The chemical problem at this site on a DUF1801 domain-containing protein from Caulobacteraceae was to fit a mixed surface: strands bearing small and nonpolar residues, bordered by arginines, lysines and glycine-containing loops. A binder had to cover the nonpolar parts while giving partners to the charges and exposed backbone around them. All structures and binding effects described here were computed, and only experiments could confirm them.

Target sequence: MTDFAALRDALILRLRRAAPGMRTVGEGEGGVSLTSDWRSPLKPDAPMWFGGVRVGKAYVSYHLMPVYTHPALAAKISPALRRRMQGKSCFNFKAHDEALFDELEALTREGAALYGQPYPGG

Starting design, a 90-residue minibinder: QELPADITIAELLEIMKLLIENPDYKGYDLDEVFDRIYYLLIIEGGAHAYFFGGKAPEDPELKELMELADALEEVDAELREAEGYFDDDD

Predicted structure:
Amino acid sequence: MTDFAALRDALILRLRRAAPGMRTVGEGEGGVSLTSDWRSPLKPDAPMWFGGVRVGKAYVSYHLMPVYTHPALAAKISPALRRRMQGKSCFNFKAHDEALFDELEALTREGAALYGQPYPGG
Amino acid sequence: QELPADITIAELLEIMKLLIENPDYKGYDLDEVFDRIYYLLIIEGGAHAYFFGGKAPEDPELKELMELADALEEVDAELREAEGYFDDDD
Repeated sequence: MTDFAALRDALILRLRRAAPGMRTVGEGEGGVSLTSDWRSPLKPDAPMWFGGVRVGKAYVSYHLMPVYTHPALAAKISPALRRRMQGKSCFNFKAHDEALFDELEALTREGAALYGQPYPGG
Repeated sequence: QELPADITIAELLEIMKLLIENPDYKGYDLDEVFDRIYYLLIIEGGAHAYFFGGKAPEDPELKELMELADALEEVDAELREAEGYFDDDD
């Protein structure tokens, strides 16, 4: 069995220190889930989810909702990190990669700063 | 095929079962399927805790969704490994 616990912990560290103002709404051996105080005009009924880390069966996933909600942030994703994307907001890993994790942390920090700004379309 | 914007969890479960049983089926995009799973669990369903490290949900439909998502993830990982997704480039 591949030991994903260290990989999980490395990604959680990057997520939490890049976005210290987000609230934990789920946490355990399977990962962590963070939400924000931001309420999008499109979905004002609940705080906008920020991101998380999930330990899956085959890989560990890093979810970053700001790259979905802010196309200008998504445009900054390098070709190397884009190869690890699944869909529009999820990045999957089986092994530590310092350069990709540095990039994820930078994207996360920028995403956190963008959350709570006026919605780009309005 | 694009997924309906208003797809229900029950309808999504059927698509996931098809893809698990037929990994070579080209009618649905796995990236779109996974995006919809995340959307339904996180944004519409409020199941954040369960999906990202919480206990398994008691709702049978959400429990099945999480179980099939794990199974589909294994299919997805095999396909991506075959394409070099996880390889280190020099």

The starting binder met the target through helices 2, 3 and 4 and a C-terminal loop. Each variant was built on the best design so far, and substitutions always refer to the binder.

## Variant 1: Asp31Glu and Asp70Glu

Asp31Glu with Asp70Glu gave a worse predicted binder than the starting design. In helix 2, Glu31 still touched target Gly87 but left Gln86. In helix 4, Glu70 kept the salt bridge to target Arg54 but left Lys57, which paired with binder Glu74. Binder Glu73 also lost its hydrogen bonds to the backbone of target Lys57 and Ala58. The longer acids may have disturbed a close polar fit, though their effects could not be separated.

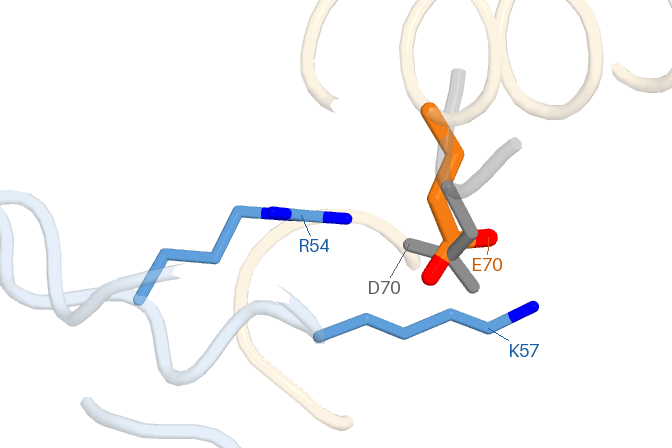
Asp70Glu near target Arg54 and Lys57, with the old side chain in gray, the new one in orange and target residues in blue. In every panel, a dashed line is a polar contact in that particular model; only those that persist from model to model count as bonds in the text.

## Variant 2: Glu81Trp

In terms of predicted binding, Glu81Trp left the binder on par with the starting design. Glu81, in helix 4, had formed a salt bridge with target Lys94, which the tryptophan only grazed. That ion pair apparently contributed little, as is common where water competes for the charges.

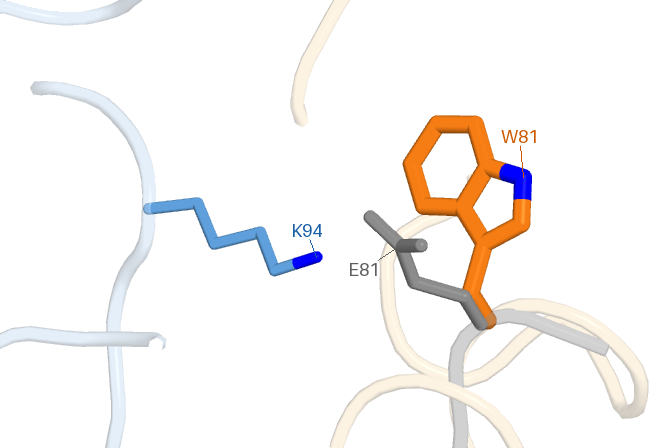
Glu81Trp beside target Lys94.

## Variant 3: His48Ala and Glu81Asp

When His48Ala and Glu81Asp were modeled together, the complex was stabilized, and this became the best design so far. In helix 3, His48 had touched target Val25 and Trp49; alanine kept only Trp49. Asp81 preserved the salt bridge to target Lys94, and binder Asp31 gained a hydrogen bond to the backbone of target Gly87. Removing a bulky, polar ring may have let the binder settle, but neither substitution was tested alone.

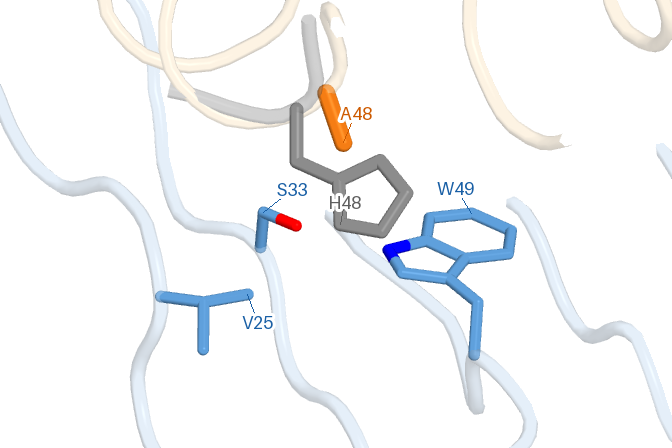
His48Ala near target Val25, Ser33 and Trp49.

## Variant 4: Ile42Asn and Glu74Met

Relative to the best design so far, Ile42Asn with Glu74Met weakened the predicted association. Asn42, in helix 2, still met target Trp49, while Met74, in helix 4, kept target Lys57 and added Ala58. With no contact lost, chemistry was the likelier cause: a polar amide now faced an aromatic ring, and an acid beside a lysine was gone. Either could have mattered.

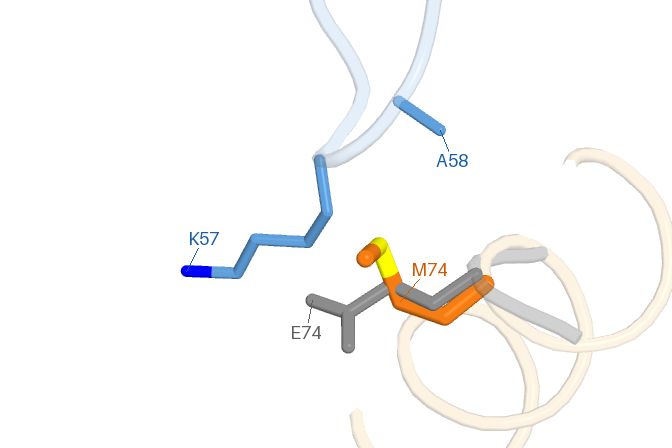
Glu74Met beside target Lys57 and Ala58.

## Variant 5: Phe51Glu and Asp89Trp

With Phe51Glu and Asp89Trp, the binder was predicted to be far looser. In helix 3, Glu51 gained a salt bridge to target Arg54 but lacked the backbone hydrogen bond that Phe51 had made to it. In the terminal loop, Trp89 gave up the salt bridge to target Arg83 and scarcely reached it. The new ion pair evidently could not offset the combined losses.

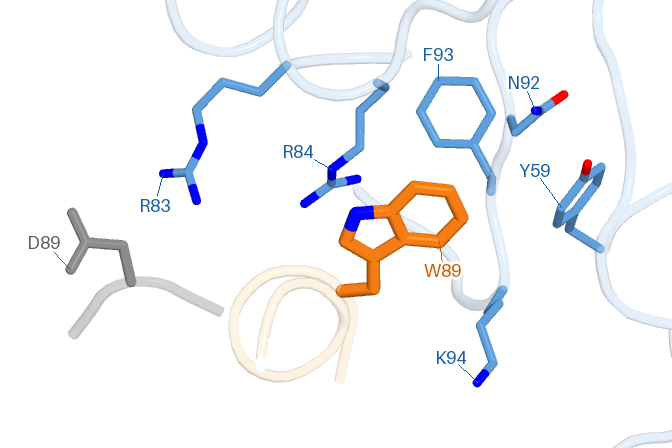
Asp89Trp near target Arg83, Arg84 and Lys94, with the old binder superimposed on the new pose.

## Variant 6: Gly53Ala

Gly53Ala gave a better predicted binder and was carried forward. Gly53, in helix 3, had only brushed the target stretch from Glu27 to Gly30. Alanine rested against target Glu27 and formed a backbone-to-backbone hydrogen bond with Gly30. Its methyl group probably filled a small gap and restricted the flexible backbone, favoring that bond.

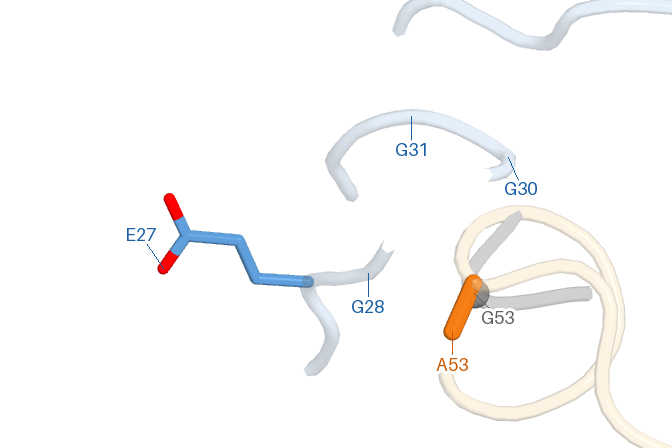
Gly53Ala against target Glu27, Gly28, Gly30 and Gly31.

## Variant 7: Asp90Tyr

For modeled binding, Asp90Tyr put the binder level with the best design so far. The C-terminal aspartate had no lasting target contact, and tyrosine only skimmed target Asp97. The chain end was probably too peripheral to matter.

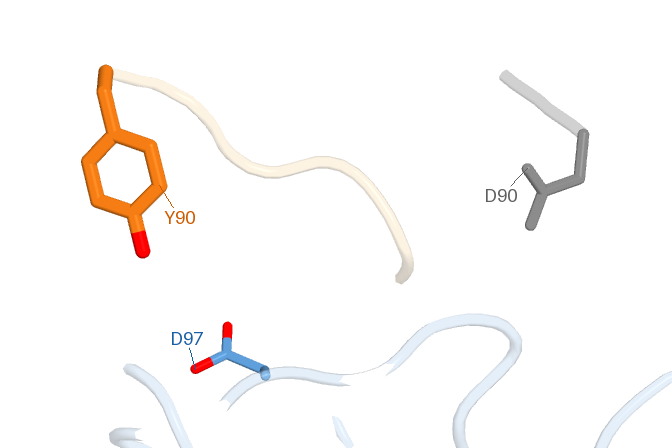
Asp90Tyr near target Asp97, with the old binder superimposed on the new pose.

## Variant 8: Phe34Lys

When Phe34Lys was modeled, the complex was destabilized. Lys34, in helix 2, kept the contact with target Gln86 and added a hydrogen bond to Tyr59. However, binder Asp31 lost its contact with target Gln86 and its bond to the Gly87 backbone, and binder Asp35 stopped resting against target Lys88. The phenyl ring may have helped seat this helix in a way that a flexible, charged chain could not.

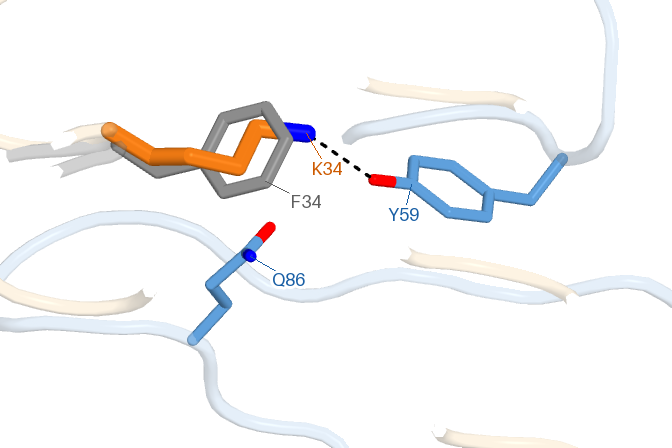
Phe34Lys beside target Tyr59 and Gln86.

## Variant 9: Tyr38Arg and Met66Phe

Compared with the best design so far, Tyr38Arg with Met66Phe weakened the computed association. In helix 2, Arg38 retained tyrosine's contacts with target His63 and Cys90 and hydrogen-bonded to Gln86, but no longer lay closely against it. In helix 4, Met66 had made no stable target contact, and phenylalanine hardly reached target Arg54. Binder Glu73 also loosened from target Lys57 and Ala58. Arginine may have suited this basic surface poorly, although Phe66 could equally have disturbed helix 4.

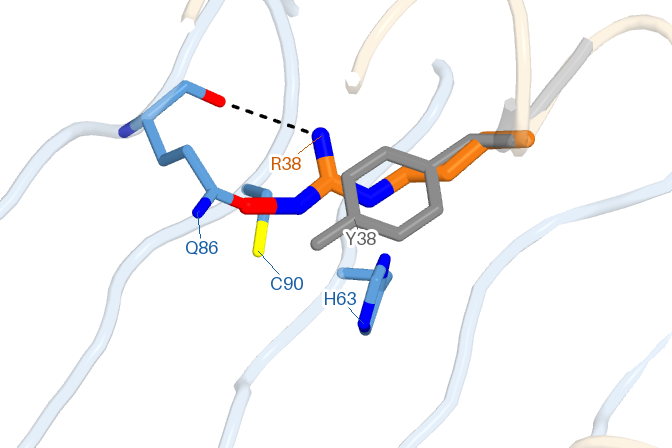
Tyr38Arg among target His63, Gln86 and Cys90.

## Variant 10: Ala49Pro

With Ala49Pro, the binder was expected to hold about as tightly as before. Ala49, in helix 3, had lightly touched target Val25, Gly26 and Ser33, whereas proline made firmer contact with Val25. The position tolerated the rigid ring, but the added contact brought no evident benefit.

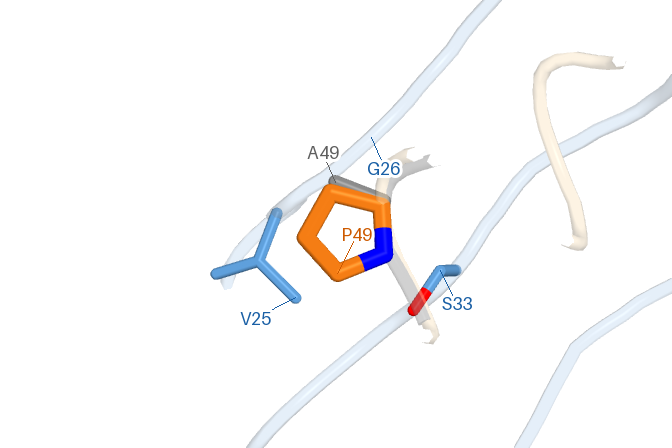
Ala49Pro near target Val25, Gly26 and Ser33.

## Variant 11: Asp35Pro

Asp35Pro yielded a worse predicted binder. Asp35, in helix 2, had touched target Gly87 and Lys88 and hydrogen-bonded to the Lys88 backbone. Proline kept only Gly87, and binder Asp31 lost close contact with target Gln86 and Gly87. Proline cannot replace a carboxylate's hydrogen bond, and it may also have distorted the helix.

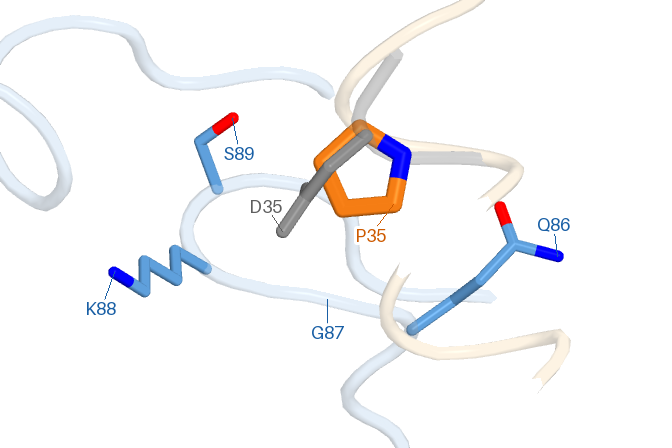
Asp35Pro beside the target loop from Gln86 to Ser89.

## Variant 12: Phe52Leu and Asp70Tyr

In terms of predicted binding, Phe52Leu with Asp70Tyr made the binder far inferior to the best design so far. Phe52, in helix 3, had nestled among target Val32, Ser33, Trp49, Gly52, Val53, Arg54 and His63, with a backbone hydrogen bond to Gly31. Leucine lost all of these and lay against target Gly26 and Glu27. Tyr70 touched target Gly56 and Lys57 but lost the Arg54 salt bridge, and binder Phe51 lost its backbone bond to that arginine. Vacating the pocket was plausibly costly, though the substitutions were not separated.

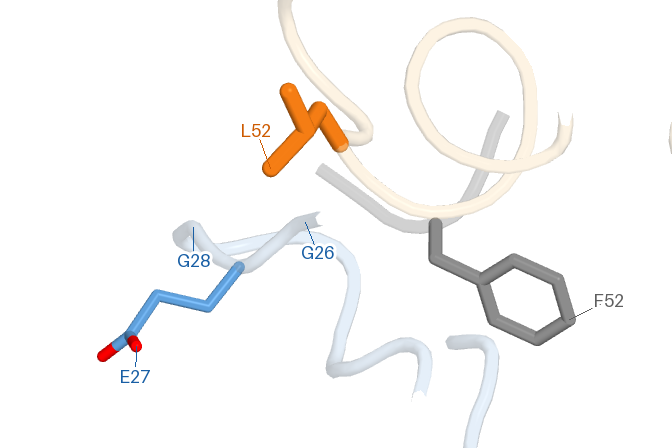
Phe52Leu near target Gly26, Glu27 and Gly28, with the old binder superimposed on the new pose.

## Variant 13: Phe34Tyr and Asp35Arg

When Phe34Tyr and Asp35Arg were modeled, the complex was strongly destabilized. Tyr34 still met target Gln86. Arg35 touched target Lys88 but lost Gly87 and the bond to the Lys88 backbone, while binder Ile43 left target Met65. As with proline, losing the aspartate's hydrogen bond may have hurt, here compounded by like charges meeting. A cost from the tyrosine hydroxyl could not be excluded.

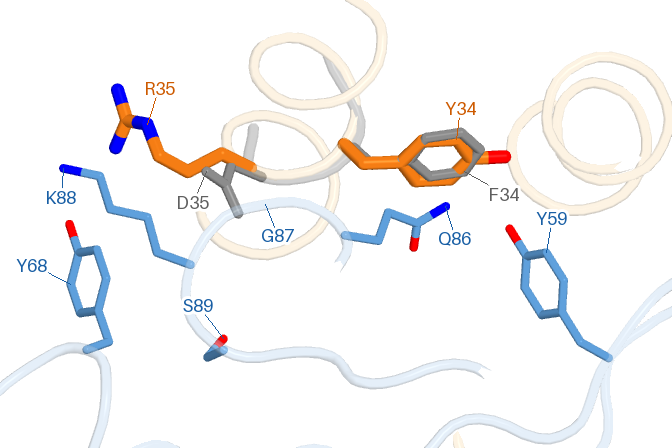
Phe34Tyr and Asp35Arg near target Tyr59, Gln86, Gly87 and Lys88.

## Variant 14: Phe86Trp

Relative to the best design so far, Phe86Trp did not appreciably alter the predicted association. Both rings, on the terminal loop, lay against target Tyr59, Asn92, Phe93 and Lys94. Trp86 added a backbone hydrogen bond to target Arg84, while binder Asp31 lost its bond to target Gly87. This patch seemed to accept either aromatic residue.

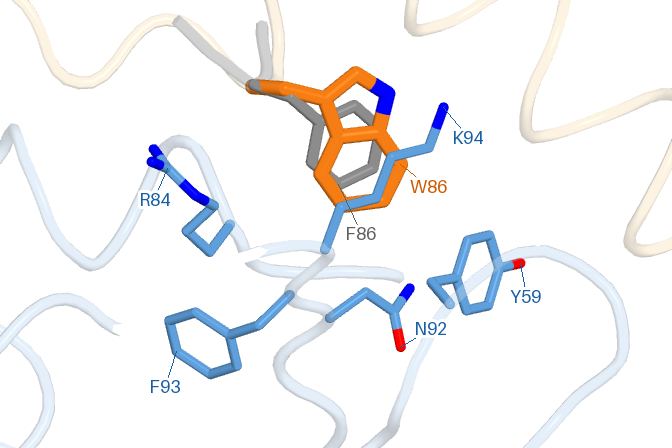
Phe86Trp among target Tyr59, Arg84, Asn92, Phe93 and Lys94.

## Variant 15: Asp87Ala

With Asp87Ala, binding was computed to be about the same. This loop aspartate had only grazed target Arg83 and Arg84, and alanine made no persistent contact. An acid merely close to arginines apparently added little.

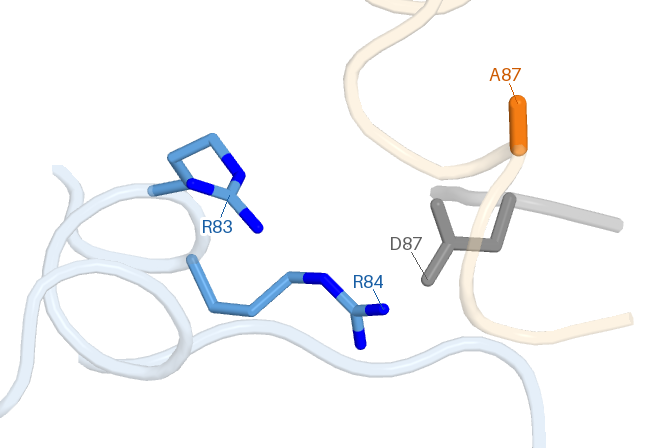
Asp87Ala near target Arg83 and Arg84.

## Variant 16: Asp70Tyr and Tyr85Trp

Asp70Tyr with Tyr85Trp produced a worse predicted binder. Tyr70 again lost the salt bridge to target Arg54, and backbone hydrogen bonds from binder Phe51 to target Arg54 and from binder Glu73 to the target's Ala58 and Tyr59 disappeared. In the terminal loop, Tyr85 had touched target Arg83 and bonded through its backbone to Arg84; tryptophan made no lasting contact. Either loss could have contributed. The decline was smaller than in variant 12, which shared Asp70Tyr, suggesting that Phe52Leu had done additional harm there.

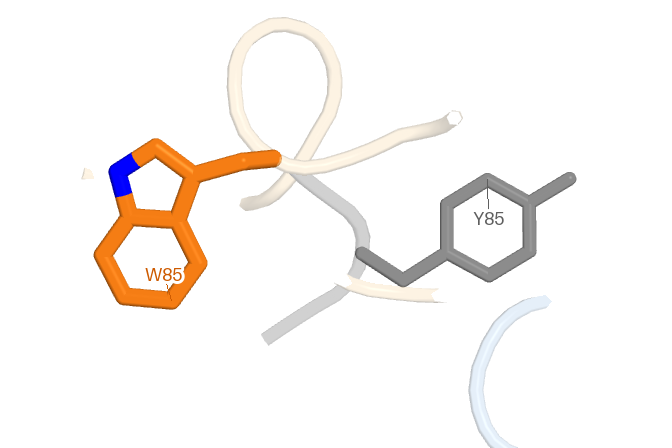
Tyr85Trp, with the old binder superimposed on the new pose and no target residue close enough to be drawn.

## Variant 17: Phe51Leu

For predicted binding, Phe51Leu left the binder far below the best design so far. Leucine still touched target Arg54 but, like glutamate earlier, lost the backbone hydrogen bond to it. Binder Tyr38 also let go of target Gln86, and binder Asp31 lost its bond to target Gly87. Nonpolar character was evidently insufficient; a flat ring may have been needed to lie against the arginine and position the backbone.

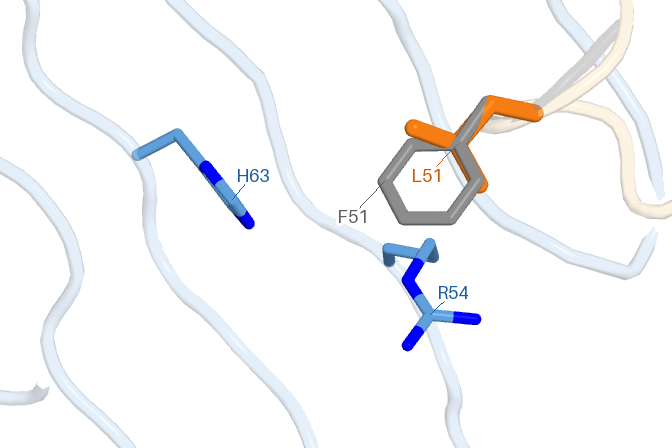
Phe51Leu beside target Arg54 and His63.

## Variant 18: Arg80Lys

When Arg80Lys was modeled, the complex was stabilized, and the substitution was kept. Arg80, in helix 4, had only brushed target Met85 and Gln86, and lysine made no consistent target contact. The contacts did not explain the gain.

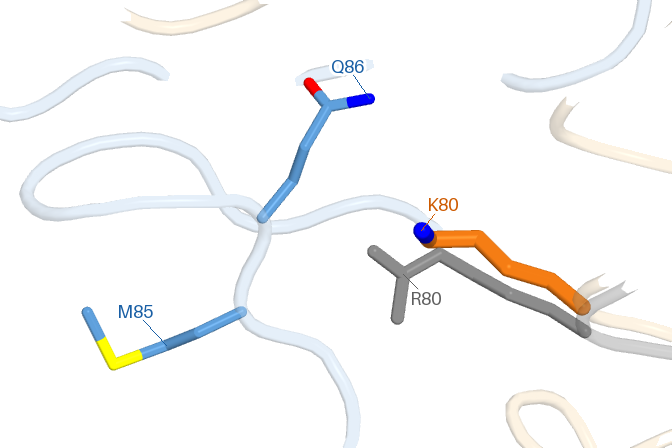
Arg80Lys near target Met85 and Gln86.

## Variant 19: Phe51Tyr

Against the best design so far, Phe51Tyr left the predicted association essentially unchanged. Tyrosine preserved both the contact with target Arg54 and the backbone hydrogen bond, supporting the inference that this position needed an aromatic ring. Binder Asp89 lost its salt bridge to target Arg83 without apparent cost.

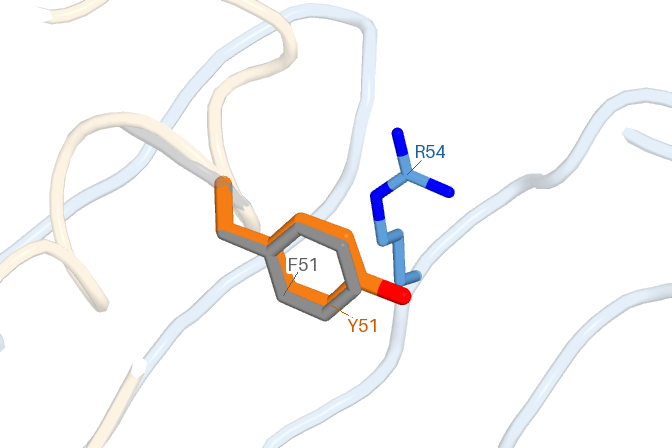
Phe51Tyr beside target Arg54.

## The resulting design

The best design overall was variant 18, carrying His48Ala, Gly53Ala, Arg80Lys and Glu81Asp. It was predicted to bind far better than the starting design, with a confidently modeled interface.

Final sequence: QELPADITIAELLEIMKLLIENPDYKGYDLDEVFDRIYYLLIIEGGAAAYFFAGKAPEDPELKELMELADALEEVDAELKDAEGYFDDDD

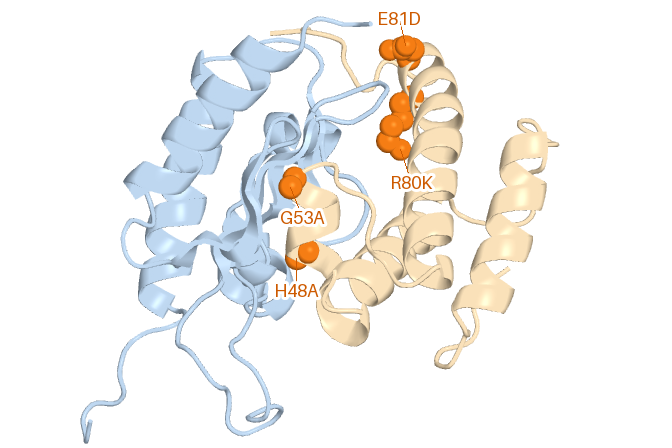
The final complex, with the target in pale blue, the binder in pale orange and side chains that differ from the start as orange spheres.

## What the predictions favored

The predictions favored an aromatic core on binder helix 3: Phe52 in the pocket beside target Trp49 and His63, and phenylalanine or tyrosine at 51 against target Arg54. Small residues suited the flanks, with alanine better than glycine at 53 and alanine at 48 part of an improved pair.

On helix 2, they favored Phe34 and Asp35 against the target's Gln86–Lys88 loop. On helix 4, binder Asp70 and Glu73 paired with target Arg54, and lysine was preferred to arginine at 80. Binder Tyr38, Ile42, Asp70 and Tyr85 appeared worth keeping, although each was changed only alongside another substitution. Binder position 86 accepted either phenylalanine or tryptophan, while 49, 81, 87 and 90 tolerated the replacements tried.

The predictions argued against leucine in place of either core ring, lysine at 34, and proline or arginine at 35. Additional peripheral contacts offered little, and new polar bonds did not rescue variants that had lost an aromatic ring and backbone hydrogen bonds.